# Mutating an antibody Fv against a Chlamydiota FeS cluster biogenesis protein

A lysine on a helix near the target's N-terminus stands out in the modelled binding site, with antibody rings lying against it and a carboxylate pairing with its charge. The target is an FeS cluster biogenesis domain-containing protein from Chlamydiota, possibly a single domain of it. All structures and binding effects described here are computed, not measured in a laboratory.

Target sequence: MSITARAAKKYLDILQEDGKPGWGIRFEERMAGCSGFEYVLDFSEKAEENDEVFVSNGIEIHVEKNMVPRLLGSEIDYVDGLQGAGFKISNPNVRSSCGCGSSHNY

Starting Fv: VH: QVQLVQSGAEVKKPGASVKVSCKASGYTSTTDHMVWVRQAPGQGLEWMGDLFYKNGNTFYSENFKGRVTMTRDTSTSTVYMELSSLRSEDTAVYYCARIGGTNLGDVHWGQGTLVTVSS VL: DIQMTQSPSSLSASVGDRVTITCQASQDIEFALSWYQQKPGKAPKLLIYYADHLGDGVPSRFSGSGSGQDYTLTISSLQPEDFATYYCLQSVERPHTFGQGTKLEIK

The predicted pose of the binder on its target:
Amino acid sequence: MSITARAAKKYLDILQEDGKPGWGIRFEERMAGCSGFEYVLDFSEKAEENDEVFVSNGIEIHVEKNMVPRLLGSEIDYVDGLQGAGFKISNPNVRSSCGCGSSHNY
Amino acid sequence: QVQLVQSGAEVKKPGASVKVSCKASGYTSTTDHMVWVRQAPGQGLEWMGDLFYKNGNTFYSENFKGRVTMTRDTSTSTVYMELSSLRSEDTAVYYCARIGGTNLGDVHWGQGTLVTVSS
Amino acid sequence: DIQMTQSPSSLSASVGDRVTITCQASQDIEFALSWYQQKPGKAPKLLIYYADHLGDGVPSRFSGSGSGQDYTLTISSLQPEDFATYYCLQSVERPHTFGQGTKLEIK
């Protein structure tokens, strides 16, 4: 599990704005209503007992142990383009997901 | 409260090897990165490589390829940098640093170790 | 390798002055830029990481800014203890590379 330098910078800025210094990021996969899957990024104050913890670019990434086999090798990036800005996840273990967005609000 | 204490100054001849130790005291995390940096007299800073403390994985600068080895001993909280085939241009102060894996603003440096290479 | 070029190489300033030092990377370094202060005979000290975040215990008169290839360290009101050499460092990719340094002398 990794996060790019620019995504880590963006996340640290968000944590500072929201008053959550030192929080990690929760990375998980949930079923979307379209029978596909979507990635979810959420604030995570501390790792839970059933989490595996990864550290990348100063960010602690929390993933439930049962999800690790599907999510291993994923990279969290941040893109800021003409069509909008947001976090983007790439996962080498996954075929194309349905069109139910890979970006997520916090 | 982290202190990094390095081994003492060394004088070596060309072709020899040197091994510098860097011992941590106080609270440390296994997710920290250990970095080695050198500074020749009157010169700037040069990154030599780093070591991830949790698993011992290392990355070395190409400028030192084949001559530098970094290791750790978790039982003593010590990291080592060994530089072989010493040349006179290796005369420098060698620093270790510990960078917090989850707080990049938490950086601690050792006091430096002068290595002098002369015939 | 990414080359880091600092400007100026040296400067003199008076206590209370606003001082700026710049660092230019040969390619985009994605905010992975740190500033270090080094006094003679001492190890470097972290001032700024990720372009604009203060290191632990660093006085607020130090600030950083920039993006892409161009970054700036600012000292808003120079103090006598700020006499030092300043280095930038990119850590977006290995090998990590320092700028050549900027020597700040107090008038």
């Amino acid at each position: 599990m990794s996060i790019t330098a620019r995504a880590a910078k963006k996340y640290l800025d968000i944590l500072q704005e929201d008053g959550k210094p030192g929080w990690g990021i929760r990375f998980e996969e949930r079923m979307a209503g379209c029978s596909g899957f979507e990635y979810v990024l959420d604030f995570s104050e501390k790792a839970e007992e059933n989490d595996e913890v990864f550290v990348s670019n100063g960010i602690e990434i929390h993933v439930e142990k049962n999800m690790v086999p599907r999510l291993l090798g994923s990279e969290i990036d941040y893109v800021d383009g003409l069509q909008g800005a947001g976090f983007k996840i790439s996962n080498p273990n996954v075929r194309s997901s349905c069109g139910c967005g890979s970006s997520h609000n916090y | 409260q982290v202190q990094l204490v390095q081994s003492g100054a060394e004088v070596k001849k060309p072709g020899a090897s040197v091994k510098v130790s860097c011992k941590a005291s106080g609270y440390t995390s296994t997710t920290d990165h250990m970095v080695w940096v050198r500074q020749a007299p009157g010169q700037g800073l040069e990154w030599m490589g780093d070591l991830f403390y949790k698993n011992g994985n290392t990355f070395y600068s190409e400028n030192f390829k084949g001559r530098v080895t970094m290791t750790r001993d978790t039982s003593t909280s010590t990291v080592y940098m060994e530089l072989s085939s010493l040349r006179s241009e290796d005369t420098a102060v060698y620093y270790c640093a510990r960078i917090g894996g989850t707080n990049l603003g938490d950086v601690h440096w050792g006091q430096g170790t002068l290595v002098t290479v002369s015939s | 390798d990414i080359q880091m070029t600092q400007s100026p190489s040296s400067l003199s300033a008076s206590v209370g002055d606003r001082v700026t030092i710049t660092c230019q990377a040969s390619q985009d370094i994605e905010f992975a830029l740190s500033w270090y202060q080094q006094k003679p005979g001492k190890a470097p000290k972290l001032l700024i990481y990720y372009a604009d975040h203060l290191g632990d215990g660093v006085p607020s008169r130090f600030s950083g800014s920039g993006s892409g290839q161009d970054y700036t360290l600012t000292i808003s009101s120079l103090q006598p203890e700020d006499f030092a050499t300043y280095y930038c460092l990119q850590s977006v990719e290995r090998p990590h590379t320092f700028g050549q340094g900027t020597k700040l002398e107090i008038k």

The prefixes H: and L: mark the antibody's heavy and light chains, and target residues have no prefix. Numbering runs sequentially along each chain and follows no antibody scheme.

At the start, the light chain covers the helix. L:Y50 lies against A5, A8, K9 and L12, while L:F31 and L:H53 also touch K9. L:E30 forms a salt bridge with R6, and L:D52 forms one with K9. The heavy chain meets the neighboring strands and loop at V55, G58 and E60. Each trial modifies the working design, the best so far, and is compared with it.

## Trial 1: L:F31W

L:F31W, in CDR-L1, is predicted to diminish binding sharply. The original phenylalanine rests against K9, whereas the tryptophan variant cannot be placed reliably on the target. The larger indole may fit poorly beside the helix, but there are no dependable contacts to confirm this.

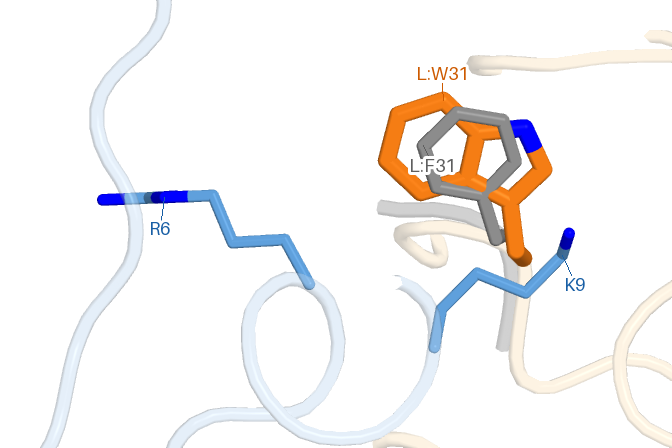
L:F31W is shown near R6 and K9, with the old side chain in gray, the new one in orange and target residues in blue. Only one of the repeated predictions is pictured each time, with dashes for its possible hydrogen bonds; a bond that most other predictions lack is treated as absent in the text.

## Trial 2: H:H33Y

With H:H33Y in CDR-H1, the Fv outperforms the start in silico and becomes the working design. Neither histidine nor tyrosine holds a steady contact with the target. The only new contact is on the other chain, between L:E30 and A5. An indirect effect on loop shape is possible, but the contacts do not explain the gain.

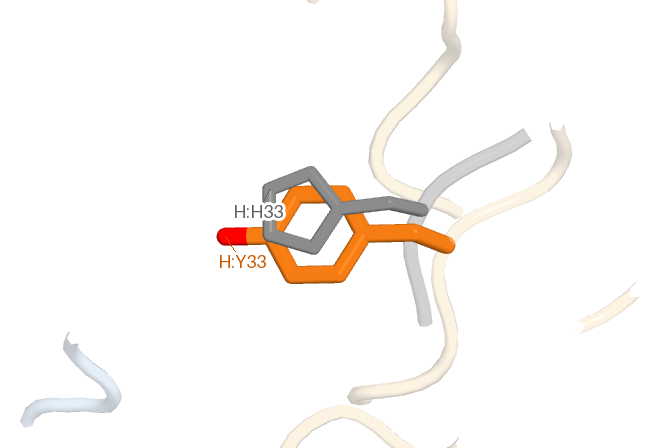
H:H33Y is shown with no target residue close enough to draw.

## Trial 3: L:S91D

The calculation strongly disfavors L:S91D in CDR-L3. The serine has no stable contact with the target, yet replacing it leaves the complex without a well-defined arrangement. One possible cause is the cost of placing a charge in a sheltered spot with no partner.

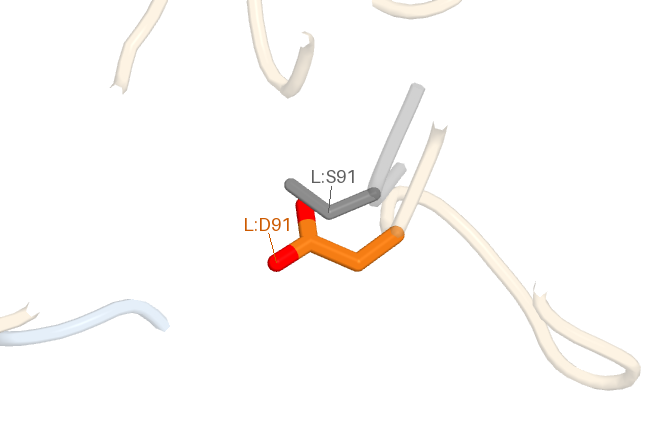
L:S91D appears alone, with no target residue in drawing range.

## Trial 4: H:K54G, H:N103R and L:F31Y

The variant combining H:K54G, H:N103R and L:F31Y is expected to be a much weaker binder. In the working design, H:K54 in CDR-H2 grazes V53, H:N103 in CDR-H3 grazes G58, and L:F31 lies against R6 and K9. The variant yields no trustworthy model of the complex. Glycine adds flexibility, arginine adds bulk and charge, and tyrosine adds a hydroxyl, but their effects cannot be separated.

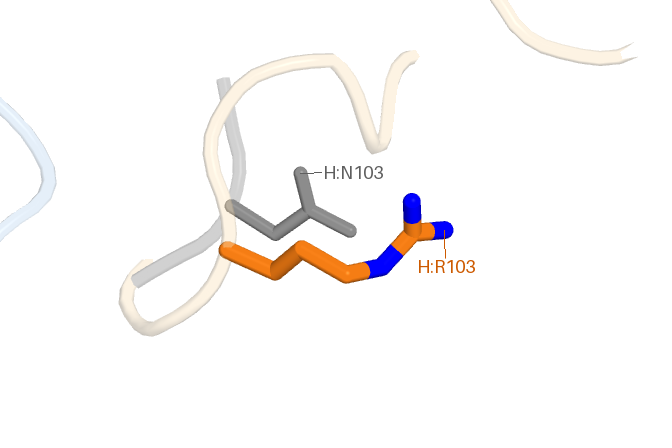
H:N103R is overlaid on the earlier design's bound position, with no target residue near enough to draw.

## Trial 5: H:K54M, L:F31H and L:A32W

Together, H:K54M, L:F31H and L:A32W underperform by a wide margin in silico. Beforehand, L:F31 contacts R6 and K9, while H:K54 and L:A32 only brush V53 and A5, respectively. Afterward, the binding geometry is uncertain. A more polar ring at L:31 or crowding by tryptophan at L:32 could disturb CDR-L1, although neither is tested alone.

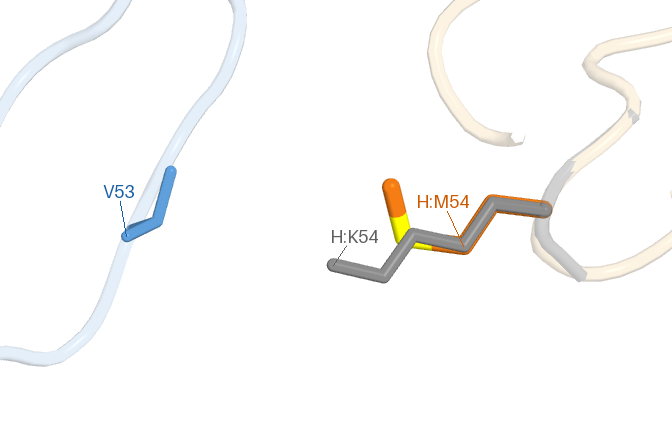
H:K54M is shown near V53, with the variant superimposed on the earlier complex.

## Trial 6: H:T102S

H:T102S, in CDR-H3, is predicted to boost binding and joins H:H33Y in the working design. Threonine sits against V55 and E60. Serine gives up V55 but stays against E60 and now hydrogen-bonds to it. Elsewhere, H:F52 gains contact with V55 and H:L104 with N57. Removing the methyl group plausibly lets the hydroxyl turn toward the glutamate and the nearby loops settle closer.

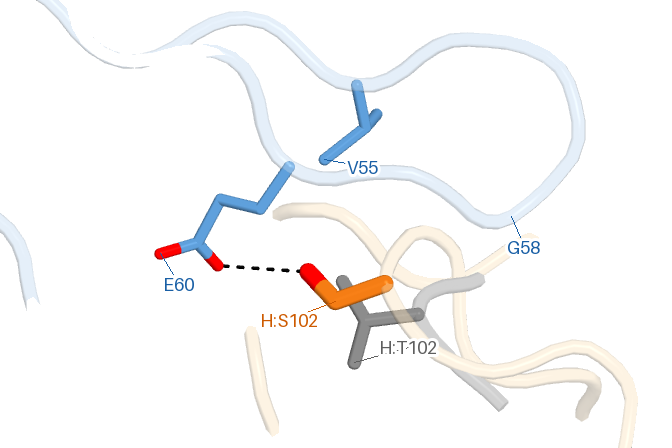
H:T102S is shown with V55, G58 and E60.

## Trial 7: L:D52K

The charge reversal L:D52K, in CDR-L2, is heavily disfavored by the calculation. The aspartate forms a salt bridge with K9 but also lies near the like-charged D13. Lysine could in principle pair with D13, yet no reliable complex emerges. This suggests that pairing with K9 matters more than relieving repulsion from D13.

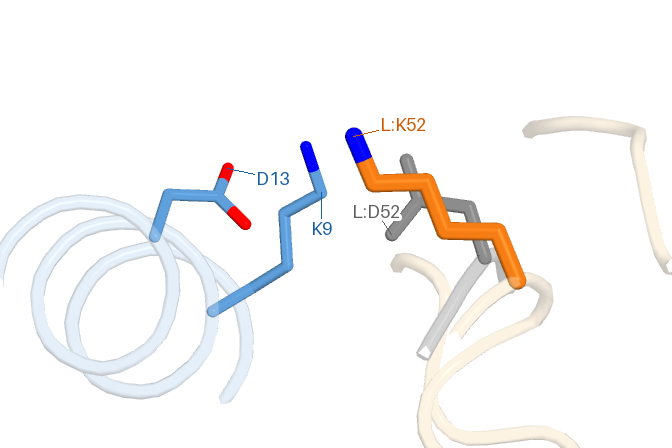
L:D52K is shown beside K9 and D13.

## Trial 8: L:Y50F, L:H53Y and L:S91A

An Fv carrying L:Y50F, L:H53Y and L:S91A is expected to be a stronger binder, and all three mutations enter the working design.

In CDR-L2, L:F50 keeps the tyrosine's contacts with A5, A8, K9 and L12. It loses the hydrogen bond to the N57 backbone but still lies against that residue. L:Y53 retains the histidine's contacts with K9 and L12 and its hydrogen bond to D13. It gives up Q16 and adds hydrogen bonds to the backbone of L12 and D13.

L:A91, like the serine, only skims N57, while H:K54 gains a hydrogen bond to the V53 backbone. The new rings may suit the helix better, but no single mutation can be credited.

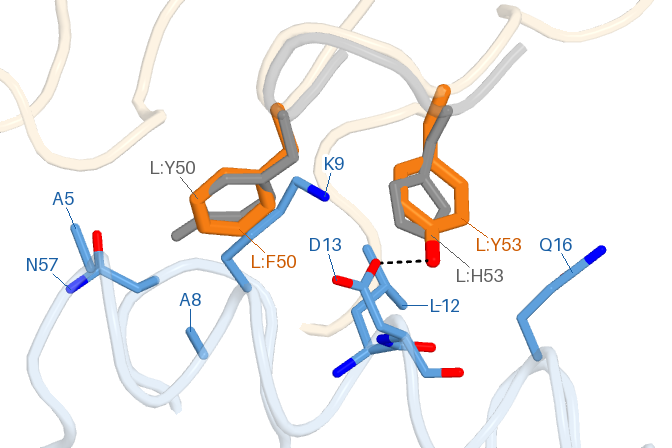
L:Y50F and L:H53Y are shown with A5, A8, K9, L12, D13, Q16 and N57.

## Trial 9: L:F50I, L:D52E and L:Y53P

Changing CDR-L2 with L:F50I, L:D52E and L:Y53P is predicted to diminish binding greatly. Isoleucine keeps only K9 from the broad patch under the phenylalanine. Proline loses the tyrosine's hydrogen bonds and scarcely reaches L12, although glutamate preserves the K9 salt bridge. L:F31 gains R6, but L:E30 loses its A5 contact and its hydrogen bond to the R6 backbone. Stripping both rings from the helix is a likely cause, and proline may also distort the loop.

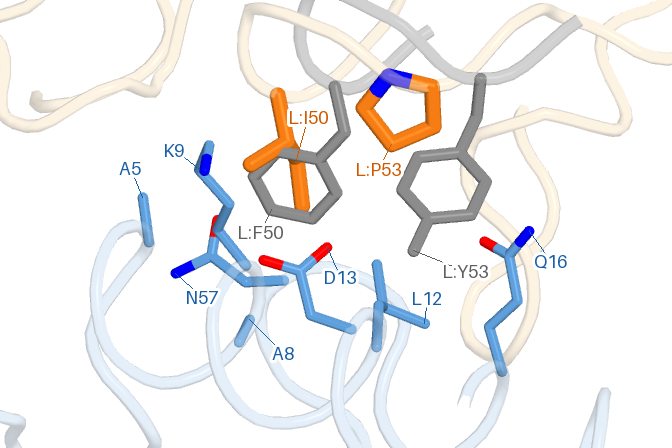
L:F50I and L:Y53P are shown with A5, A8, K9, L12, D13, Q16 and N57.

## Trial 10: L:V92W

L:V92W, in CDR-L3, underperforms the working design in silico. Tryptophan makes the same marginal contact with A5 as valine, so the added bulk gains nothing there. Meanwhile, L:E30 loses its contact with A5 and its hydrogen bond to the R6 backbone, perhaps because the indole nudges CDR-L1 aside.

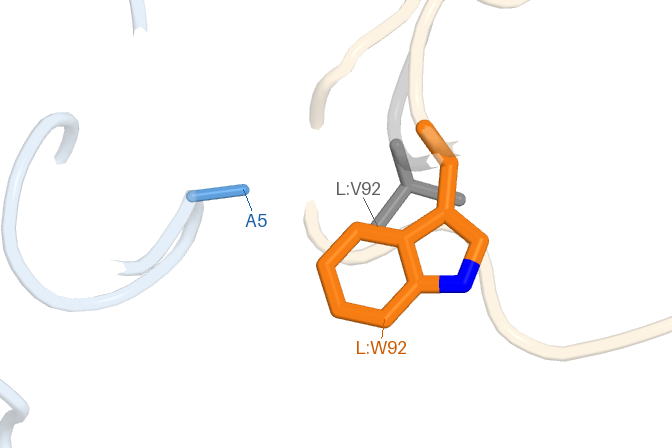
L:V92W is shown next to A5.

## Trial 11: H:T31W, H:K54N and L:F50I

The combination of H:T31W, H:K54N and L:F50I is disfavored by the calculation. In CDR-H1, tryptophan keeps the threonine's V55 contact and adds V53, but H:N54 loses the lysine's hydrogen bond to the V53 backbone. L:I50 holds K9 and L12 while letting go of A5, A8 and N57.

Elsewhere, L:F31 gains R6, H:S102 no longer sits snugly against E60, and L:E30 loses its bond to the R6 backbone. As in trial 9, isoleucine covers less of the helix than phenylalanine, though its share of the outcome is unknown.

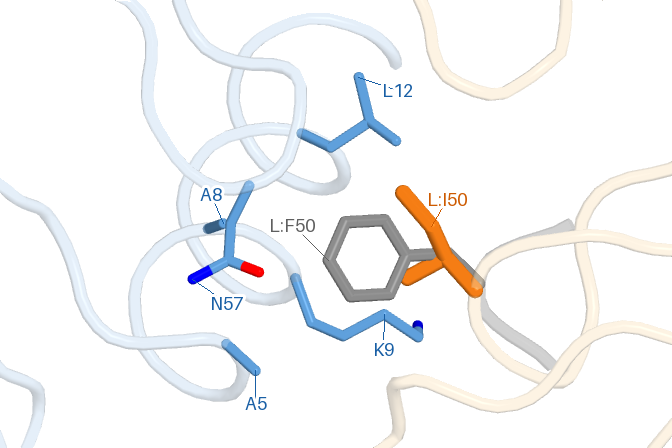
L:F50I is shown among A5, A8, K9, L12 and N57.

## Trial 12: H:Y33F, H:L104W and L:Y49D

With H:Y33F, H:L104W and L:Y49D, the Fv is expected to be a far weaker binder. In the working design, H:Y33 lightly touches V55, H:L104 rests on N57 and G58, and the framework residue L:Y49 has no persistent target contact. The variant has no dependable placement. Tryptophan might crowd the target loop, or aspartate might undermine support for CDR-L2, but the cause is unresolved.

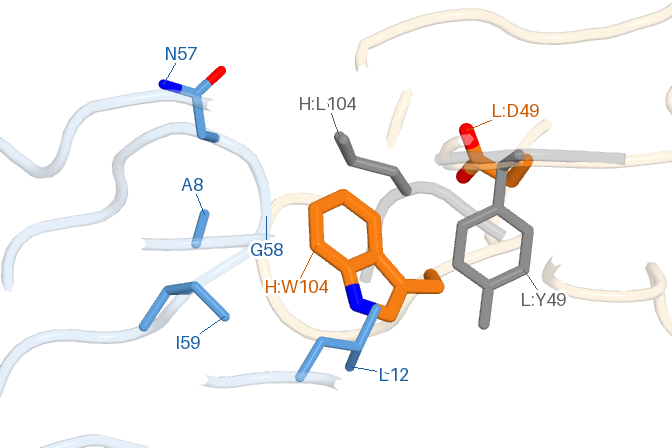
H:L104W and L:Y49D are overlaid on the earlier complex, near A8, L12, N57, G58 and I59.

## Trial 13: L:Y53S

L:Y53S is predicted to diminish binding. The tyrosine lies along K9 and L12 and hydrogen-bonds to D13 and the helix backbone, whereas serine keeps only a glancing contact with L12. Both carry a hydroxyl, so this single mutation points to the value of the ring's surface and reach.

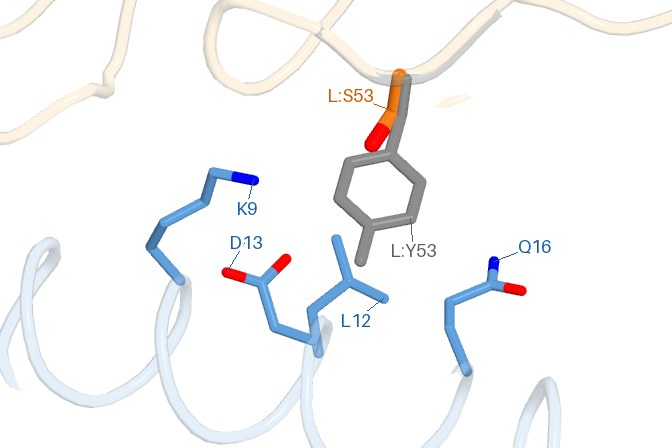
L:Y53S is shown with K9, L12, D13 and Q16.

## Trial 14: H:L104F

H:L104F, in CDR-H3, performs about the same in silico, and the working design keeps leucine. Both side chains rest against N57 and G58. This target loop appears to accept either an aliphatic or an aromatic partner of moderate size.

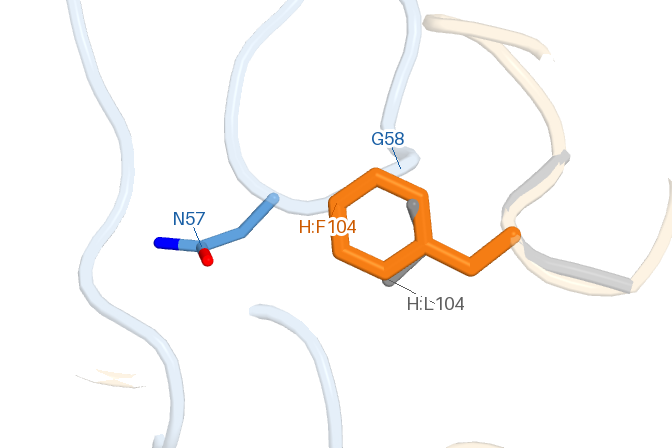
H:L104F is shown beside N57 and G58.

## Trial 15: H:S102T, H:N103K and L:F50Y

The calculation strongly disfavors the set H:S102T, H:N103K and L:F50Y. Before the change, H:S102 hydrogen-bonds to E60, H:N103 brushes G58, and L:F50 spans the helix and N57. The variant cannot be positioned with confidence. Both H:T102 and L:Y50 occur in the starting interface, which casts suspicion on the lysine. Trial 4 also puts a positive charge at H:103 and fares similarly, but neither trial isolates it.

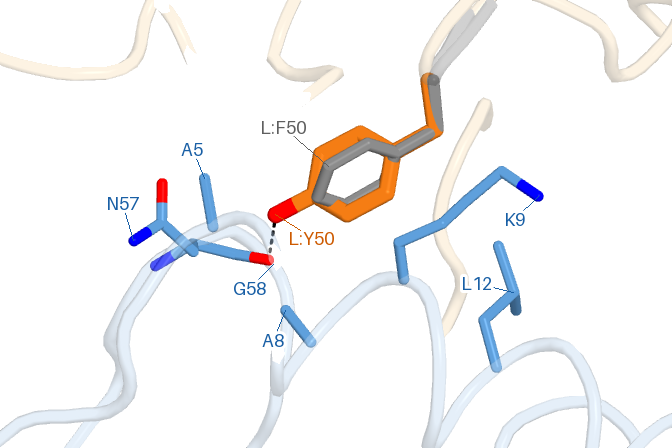
L:F50Y is shown with A5, A8, K9, L12, N57 and G58.

## Trial 16: L:V92I

L:V92I leaves predicted binding essentially unchanged, so valine stays. Either residue only just reaches A5. L:E30 loses its A5 contact, as in trial 10, but here keeps its hydrogen bond to the R6 backbone. The comparison hints that this bond matters more than the A5 contact.

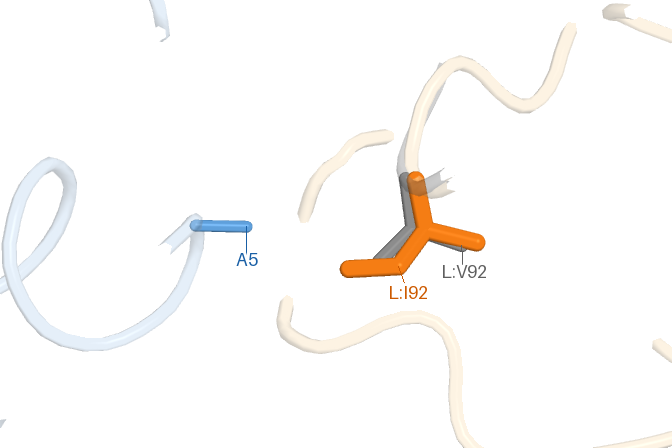
L:V92I is shown next to A5.

## The final design

The best design is the one from trial 8, carrying H:H33Y, H:T102S, L:Y50F, L:H53Y and L:S91A. It far outperforms the starting Fv in silico, and its interface is predicted with confidence.

Final Fv: VH: QVQLVQSGAEVKKPGASVKVSCKASGYTSTTDYMVWVRQAPGQGLEWMGDLFYKNGNTFYSENFKGRVTMTRDTSTSTVYMELSSLRSEDTAVYYCARIGGSNLGDVHWGQGTLVTVSS VL: DIQMTQSPSSLSASVGDRVTITCQASQDIEFALSWYQQKPGKAPKLLIYFADYLGDGVPSRFSGSGSGQDYTLTISSLQPEDFATYYCLQAVERPHTFGQGTKLEIK

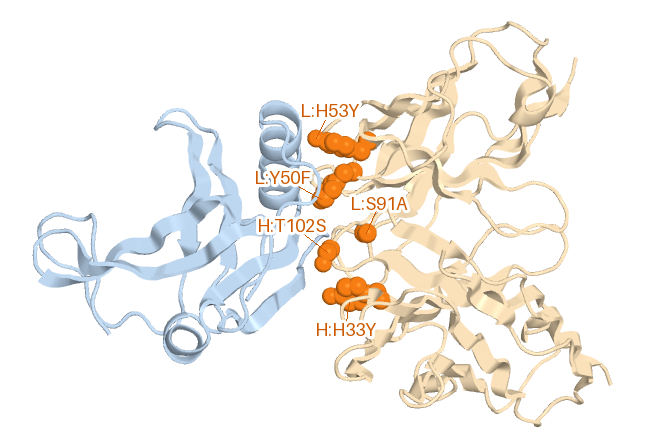
The whole final complex is shown with the target in pale blue, the binder in pale orange and the side chains that differ from the start as orange spheres.

## What this target wants from a binder

On the helix, the predictions favor aromatic rings around K9 and L12, with acidic partners for the positive charges. Phenylalanine at L:50 covers the patch from A5 to L12, and tyrosine at L:53 adds hydrogen bonds around D13. Phenylalanine at L:31 flanks K9, while carboxylates at L:52 and L:30 pair with K9 and R6.

On the strands and loop, they favor a small hydroxyl side chain at H:102 for E60, and leucine or phenylalanine at H:104 for N57 and G58. H:T31 and H:F52 cover V55, and H:K54 bonds to the V53 backbone. Tyrosine is preferred to histidine at H:33, for unclear reasons.

The predictions disfavor lysine at L:52, aspartate at L:91, serine at L:53 and tryptophan at L:31 or L:92. Isoleucine at L:50 and a positive charge at H:103 also look unfavorable, although that evidence comes only from combined mutations.